A phenylalanine in a loop of the target, a DUF1798 family protein from Bacillaceae, lies where both helices of a 66-residue minibinder can reach it.

Target sequence: MITKIVELTRELLDYNCLFLEYFQEVRSSGVKHEFHQKIKPFVDSVDAVVQDWEIVMKRWLLENQSKYIHVRQVDTTVDHIEKLAIQCFFPETSKSKFLNSQKTVEFFLKEVLNECHHMKKDAT

Starting binder: DDTDDFYTDVFLLMFRFYKFLEKQREKLLEEEGEEEEEEVLELYEEIIKEFEEIFEEFLRKVAEEQ

The two are predicted to dock like this:
Amino acid sequence: MITKIVELTRELLDYNCLFLEYFQEVRSSGVKHEFHQKIKPFVDSVDAVVQDWEIVMKRWLLENQSKYIHVRQVDTTVDHIEKLAIQCFFPETSKSKFLNSQKTVEFFLKEVLNECHHMKKDAT
Amino acid sequence: DDTDDFYTDVFLLMFRFYKFLEKQREKLLEEEGEEEEEEVLELYEEIIKEFEEIFEEFLRKVAEEQ
């Protein structure tokens, strides 16, 4: 279970970096991405990972009490990721709202990894 | 700007419905390939294509507003 959480969380961290990269590209260079060639396959890939991550995270939190990670944070993070995956292609997206949301996701995903690391260390 | 959130929220809602339609199409393909289902499948294919055209037009208009 923890191994799967770590794997999926790292995949989402990689996607979260791509959200920022695409957002910066669209705003600075005016790059246009095609729906079928880029946007749809990208969003589909993110959706698949975040849905699996949500299921595993909620199961893990039901079985394990964590003082630092709560199911409400999982729900909020899923909502952020789903919006960011689309918003990053729209230059009209509010820069401050996008960056705040992207940083919030980054921070929480890193906290999940830290919690998994500490629990794995304690179990040995 | 406030209008940014409106556009992306509308796109997100439409994209979620589009994904629902794709899911229904997959169900039809898995269950049976009978002739009666071909008309329903063709309807789903047509609606899905209309949404894809709407997404492309929407993206084109957003890019022009830069």

That residue is F35, which forms a hydrophobic surface with target I39, V43, I86 and F90. Binder F11, L12 and F15 on helix 1 and F55 and L59 on helix 2 cover this surface, and charged residues border it. All structures and effects here are computed predictions, plausible but unverified by experiment. Each variant is built on and compared with the incumbent, the best design so far.

## Variant 1: position 12

L12->Q, on helix 1, leaves predicted affinity about the same. Glutamine keeps leucine's packing against target K83 and I86 and adds a hydrogen bond to the backbone of E82, perhaps offsetting the lost hydrophobicity. The change is not kept.

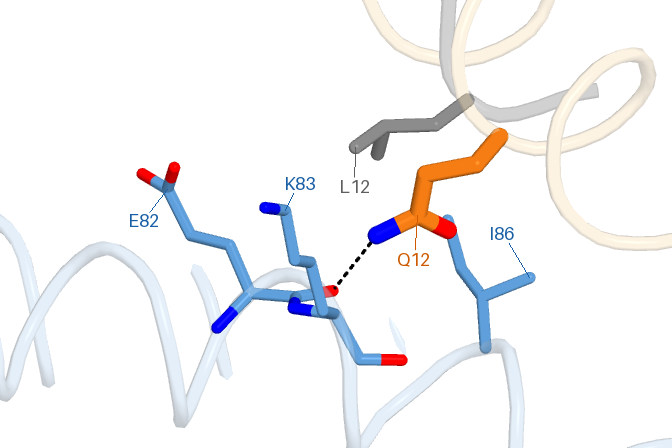
L12->Q beside target E82, K83 and I86, with the old side chain gray, the new one orange and target residues blue. These views use one predicted model apiece and draw its polar contacts as dashes; the text goes by what most predictions agree on, which may be fewer bonds.

## Variant 2: positions 22 and 55

With E22->W + F55->E, predicted affinity decreases. In the incumbent, E22 forms a salt bridge with target K40, and F55 rests on target F35. The variant cannot be placed reliably; the lost ion pair, a charge facing an aromatic ring, or both could be responsible.

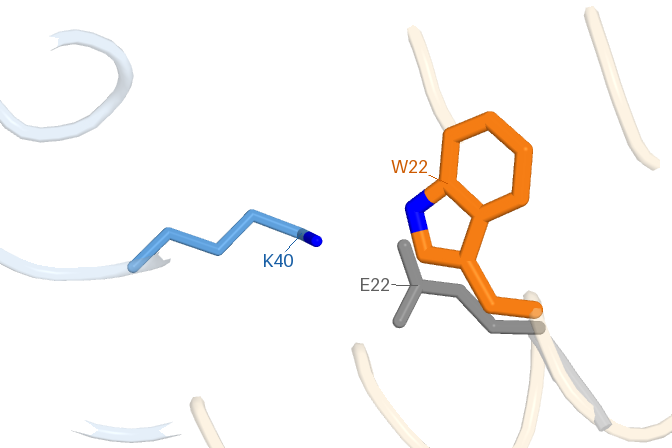
E22->W near target K40, with the variant laid onto the earlier design's pose.

## Variant 3: positions 11 and 55

The predicted effect of F11->M + F55->W is negative. Binder F11 normally meets target I86 and F90, and F55 meets F35, but the new binding mode is uncertain. Both replacements are hydrophobic, which suggests that shape matters at one or both positions.

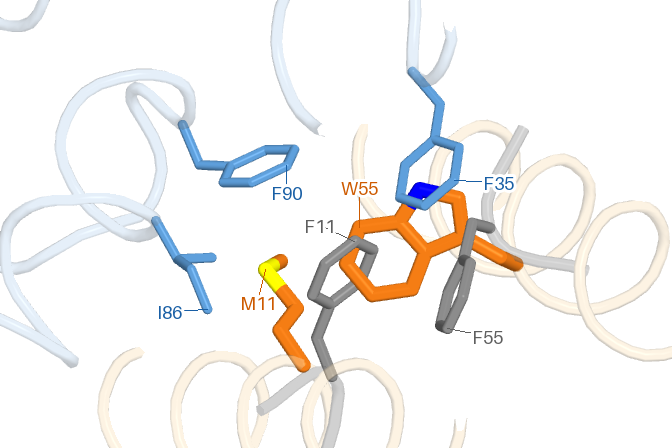
F11->M + F55->W with target F35, I86 and F90.

## Variant 4: positions 52 and 59

E52->I + L59->K, both on helix 2, decreases predicted affinity, and no dependable complex emerges. Isoleucine cannot reproduce E52's hydrogen bond to target H36. Lysine brings a charge where L59 nestles among target F35, I39 and F90, a plausible cost, though neither change is tested alone.

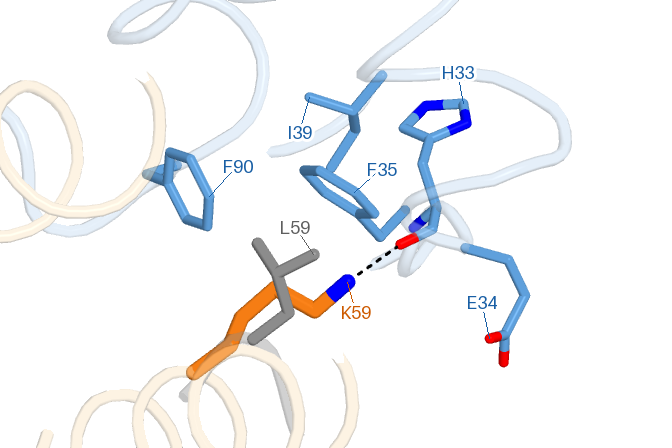
L59->K with target F35, I39, F90 and nearby residues.

## Variant 5: positions 11 and 62

Predicted affinity decreases with F11->S + V62->K. Serine is probably too small and polar to cover target I86 and F90, while lysine replaces a valine lying against target P91. With the variant's placement unresolved, lost hydrophobic packing is only an inference.

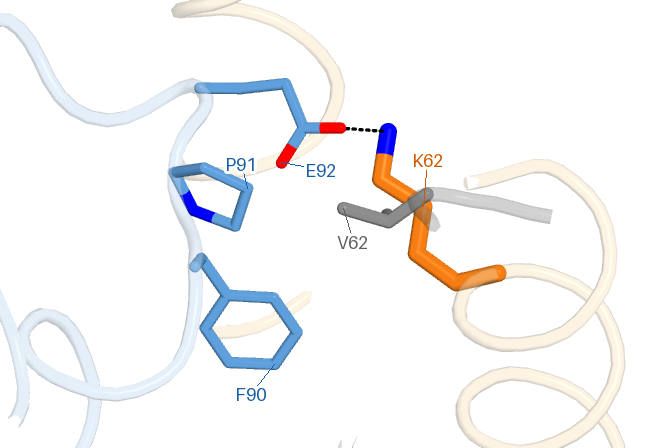
V62->K beside target F90, P91 and E92.

## Variant 6: position 8

T8->V, on helix 1, increases predicted affinity. Threonine touches target Q87 and F90, whereas valine touches F90 and E92. The two are similar in shape, but valine has a methyl in place of the hydroxyl, which probably suits the ring of F90 better. This variant becomes the incumbent.

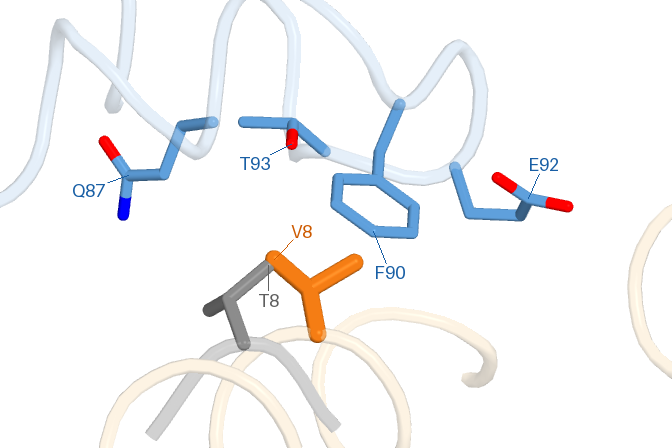
T8->V among target Q87, F90, E92 and T93.

## Variant 7: position 16

For R16->E, on helix 1, the predicted effect is neutral. Arginine forms salt bridges with target D79 and E82, while glutamate finds no lasting partner. Those bridges apparently contribute little overall, as is common where water competes for charges. The incumbent stands.

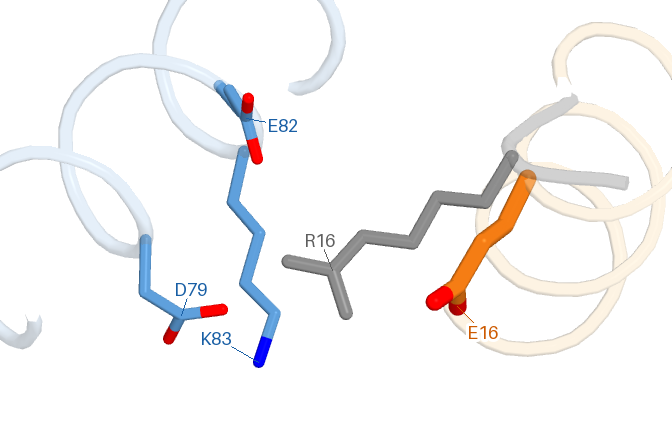
R16->E near target D79, E82 and K83.

## Variant 8: positions 12 and 23

L12->R + K23->F makes little difference to predicted affinity and is not kept. Arginine still lies against target K83 and I86, despite sharing K83's charge. Farther along helix 1, K23 only grazes target Q51, and phenylalanine makes no stable contact. Shifts elsewhere, including binder V8 reaching target Q87, may compensate for any repulsion.

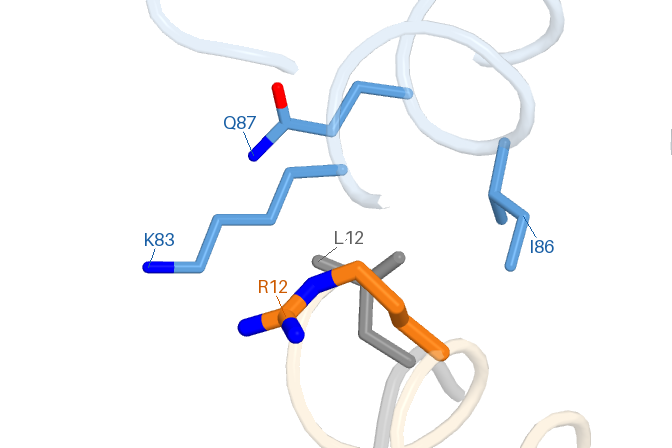
L12->R with target K83, I86 and Q87.

## Variant 9: positions 4 and 5

D4->F + D5->N, early in helix 1, has a negative predicted effect. Position 4 touches target E92 either way. Position 5 trades a salt bridge with target K97 for a hydrogen bond to the backbone of S94. That trade may be unfavorable, or phenylalanine may suit this polar edge poorly.

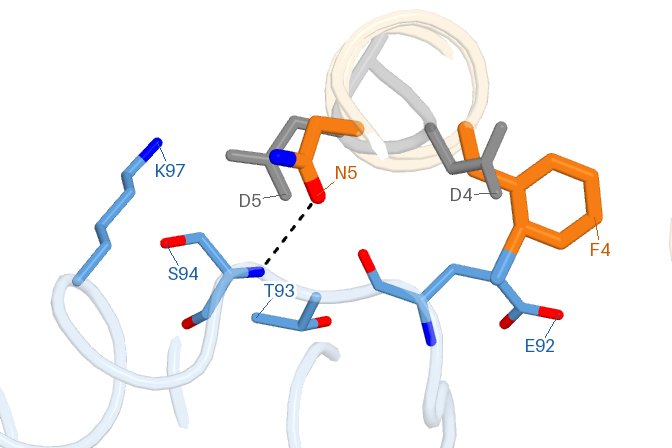
D4->F + D5->N near target E92, T93, S94 and K97.

## Variant 10: positions 5 and 11

With D5->G + F11->L, predicted affinity decreases sharply, and the binder has no convincing placement. Glycine removes the side chain that pairs with target K97 and tends to destabilize helices. Leucine may cover target I86 and F90 less fully than phenylalanine does.

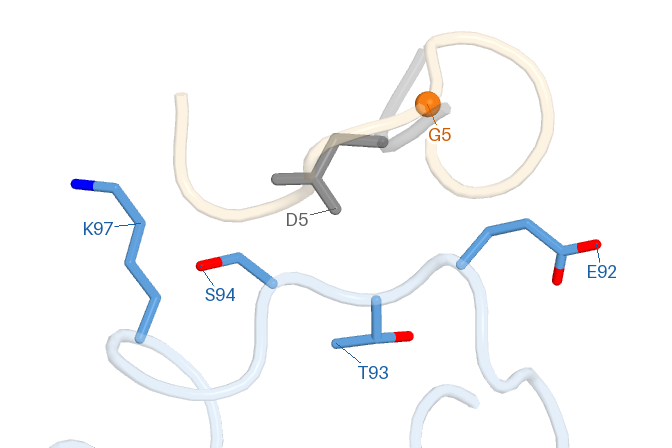
D5->G beside target E92, T93, S94 and K97.

## Variant 11: positions 16 and 52

The predicted effect of R16->K + E52->I is strongly negative. The incumbent's R16 pairs with target D79 and E82, and its E52 leans on H36; the new contacts are uncertain. Because position 16 tolerates even charge reversal, suspicion falls on E52->I, shared with variant 4, though the contacts do not explain so large a drop.

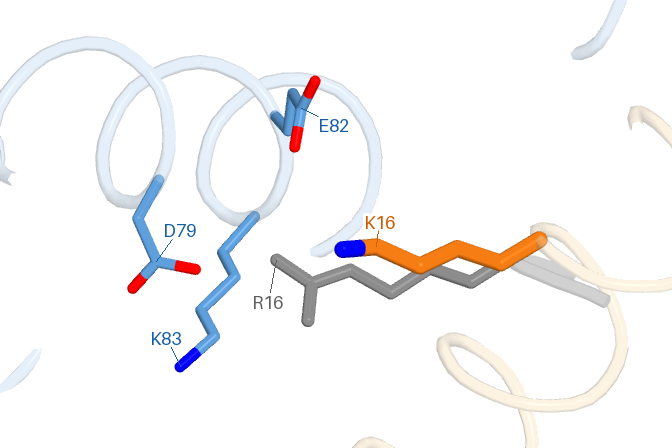
R16->K with target D79, E82 and K83.

## Variant 12: positions 16 and 63

Predicted affinity increases with R16->M + A63->H. Methionine gives up the salt bridges to target D79 and E82 and settles against K83, whose long hydrocarbon stem can accept a nonpolar neighbor. Late in helix 2, H63 keeps alanine's contact with target K32 and adds a backbone hydrogen bond to it. Binder F15 also reaches target I39. Either change could supply the gain, and both carry forward.

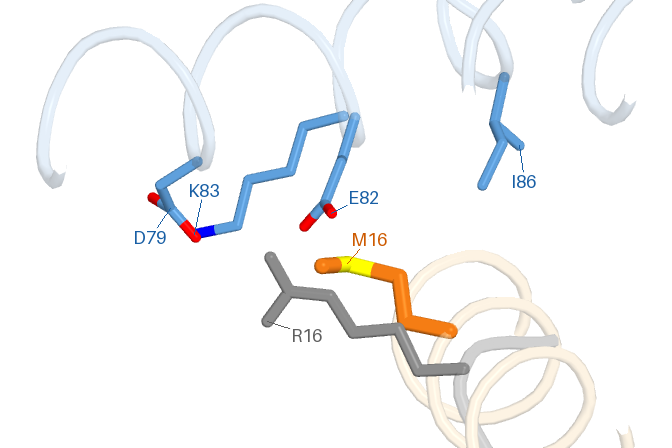
R16->M among target D79, E82, K83 and I86.

## Variant 13: positions 23 and 55

K23->R + F55->L has a positive predicted effect. In this incumbent, K23 pairs with target E82. Arginine keeps that bridge, adds one to D47 and lies against Q51, probably helped by its broad guanidinium group. Leucine preserves the contact with target F35, so position 55 need not be aromatic. Both changes are kept, despite losses elsewhere such as binder F58 leaving target F90.

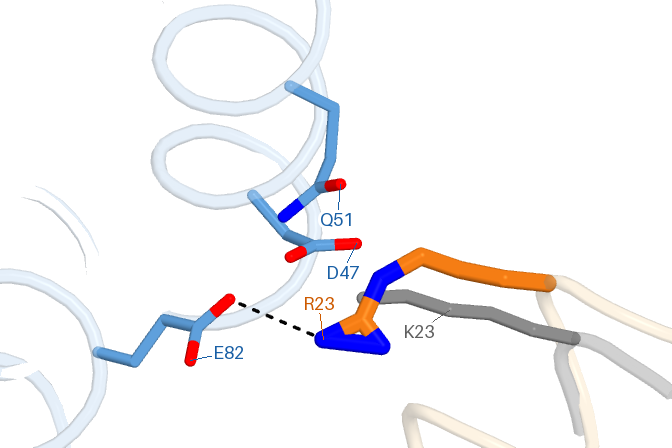
K23->R with target D47, Q51 and E82.

## Variant 14: positions 12 and 23

L12->M + R23->N decreases predicted affinity. Methionine meets target K83, I86 and Q87 just as leucine does. Asparagine, short and neutral, loses the salt bridges to target D47 and E82 and only brushes D47 and Q51. Given the earlier tolerance at position 12, losing arginine is the likelier cause.

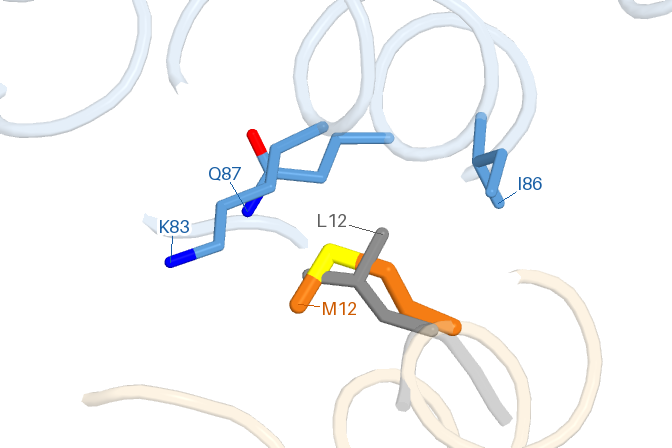
L12->M beside target K83, I86 and Q87.

## Variant 15: position 19

For K19->L, on helix 1, the predicted effect is negative. Leucine retains packing against target V43 and D47 and removes a repulsion with K40, but forfeits the salt bridge to D44. That bridge seems to outweigh the repulsion, although binder E52 and D4 also lose contacts.

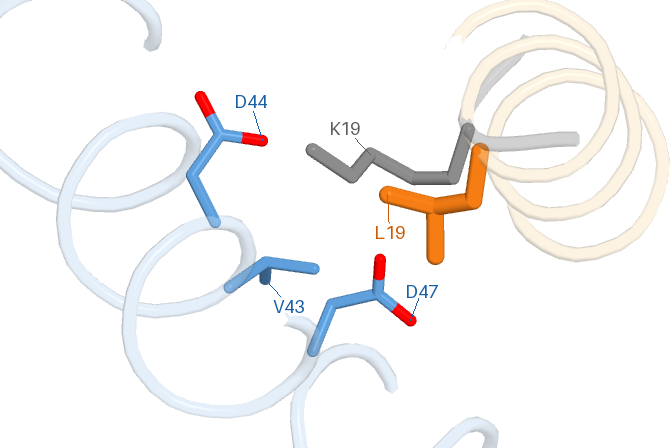
K19->L with target V43, D44 and D47.

## Variant 16: positions 55 and 63

A large decrease in predicted affinity follows L55->Y + H63->S, and the modelled complex is unreliable. Tyrosine's hydroxyl may fit poorly beside target F35, where both leucine and phenylalanine are accepted. Serine offers target K32 less surface than histidine, which could also contribute.

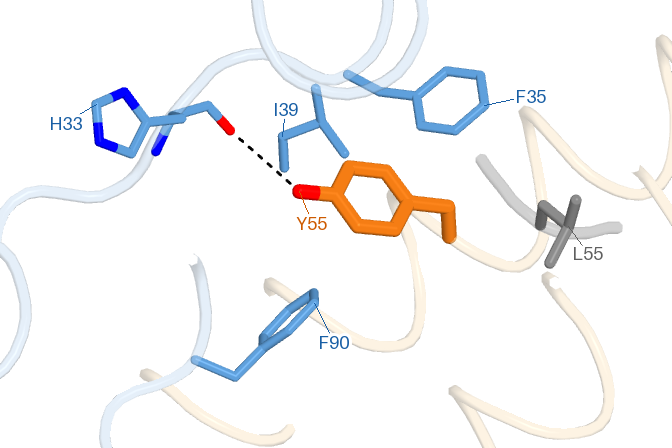
L55->Y near target H33, F35, I39 and F90.

## Variant 17: positions 5 and 62

With D5->K + V62->I, predicted affinity increases. In the incumbent, V62 has no persistent target contact, whereas isoleucine, one carbon larger, reaches target F90. Binder D5 rests on target E92, which K5 scarcely touches, and binder D2 and D4 lose polar contacts to target S96 and K97. The added packing is thus the more plausible source of the gain, though it is not isolated. Both changes are kept.

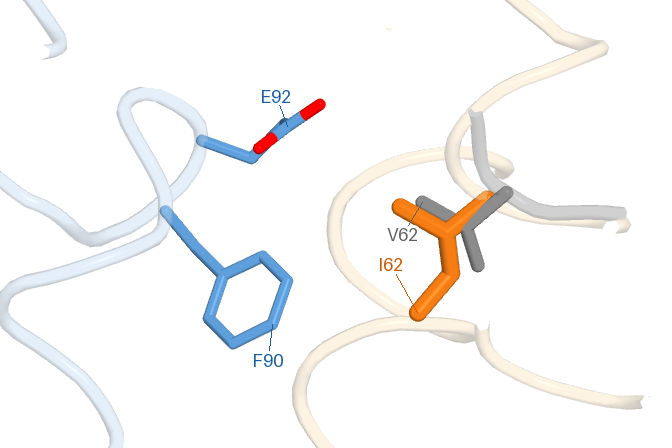
V62->I beside target F90 and E92.

## What the target wants

Variant 17 is the best design overall, with predicted affinity far above that of the start. It carries D5->K + T8->V + R16->M + K23->R + F55->L + V62->I + A63->H.

Final binder: DDTDKFYVDVFLLMFMFYKFLERQREKLLEEEGEEEEEEVLELYEEIIKEFEEILEEFLRKIHEEQ

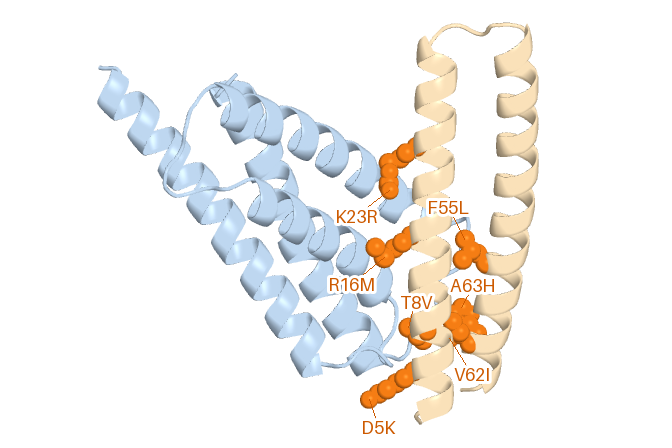
The whole final complex, with the target pale blue, the binder pale orange and side chains that differ from the start as orange spheres.

The predictions favor a closely fitted hydrophobic center. Binder F11, F15, L55 and L59 cover target F35, I39, V43, I86 and F90, while V8 and I62 extend the nonpolar packing around F90.

Around that center, they favor complementary charges: binder K19 for target D44, R23 for D47 and E82, and perhaps E22 for K40. The best design also sets E52 and E56 against target H36, and H63 against K32. Positions 12 and 16 are more permissive, ending as leucine and methionine beside target K83.

The predictions argue against removing the positive charge at 19 and probably at 23. On evidence from paired changes only, they also discourage replacing F11, putting isoleucine at 52, placing a charge at 55 or 59, and using tryptophan or tyrosine at 55.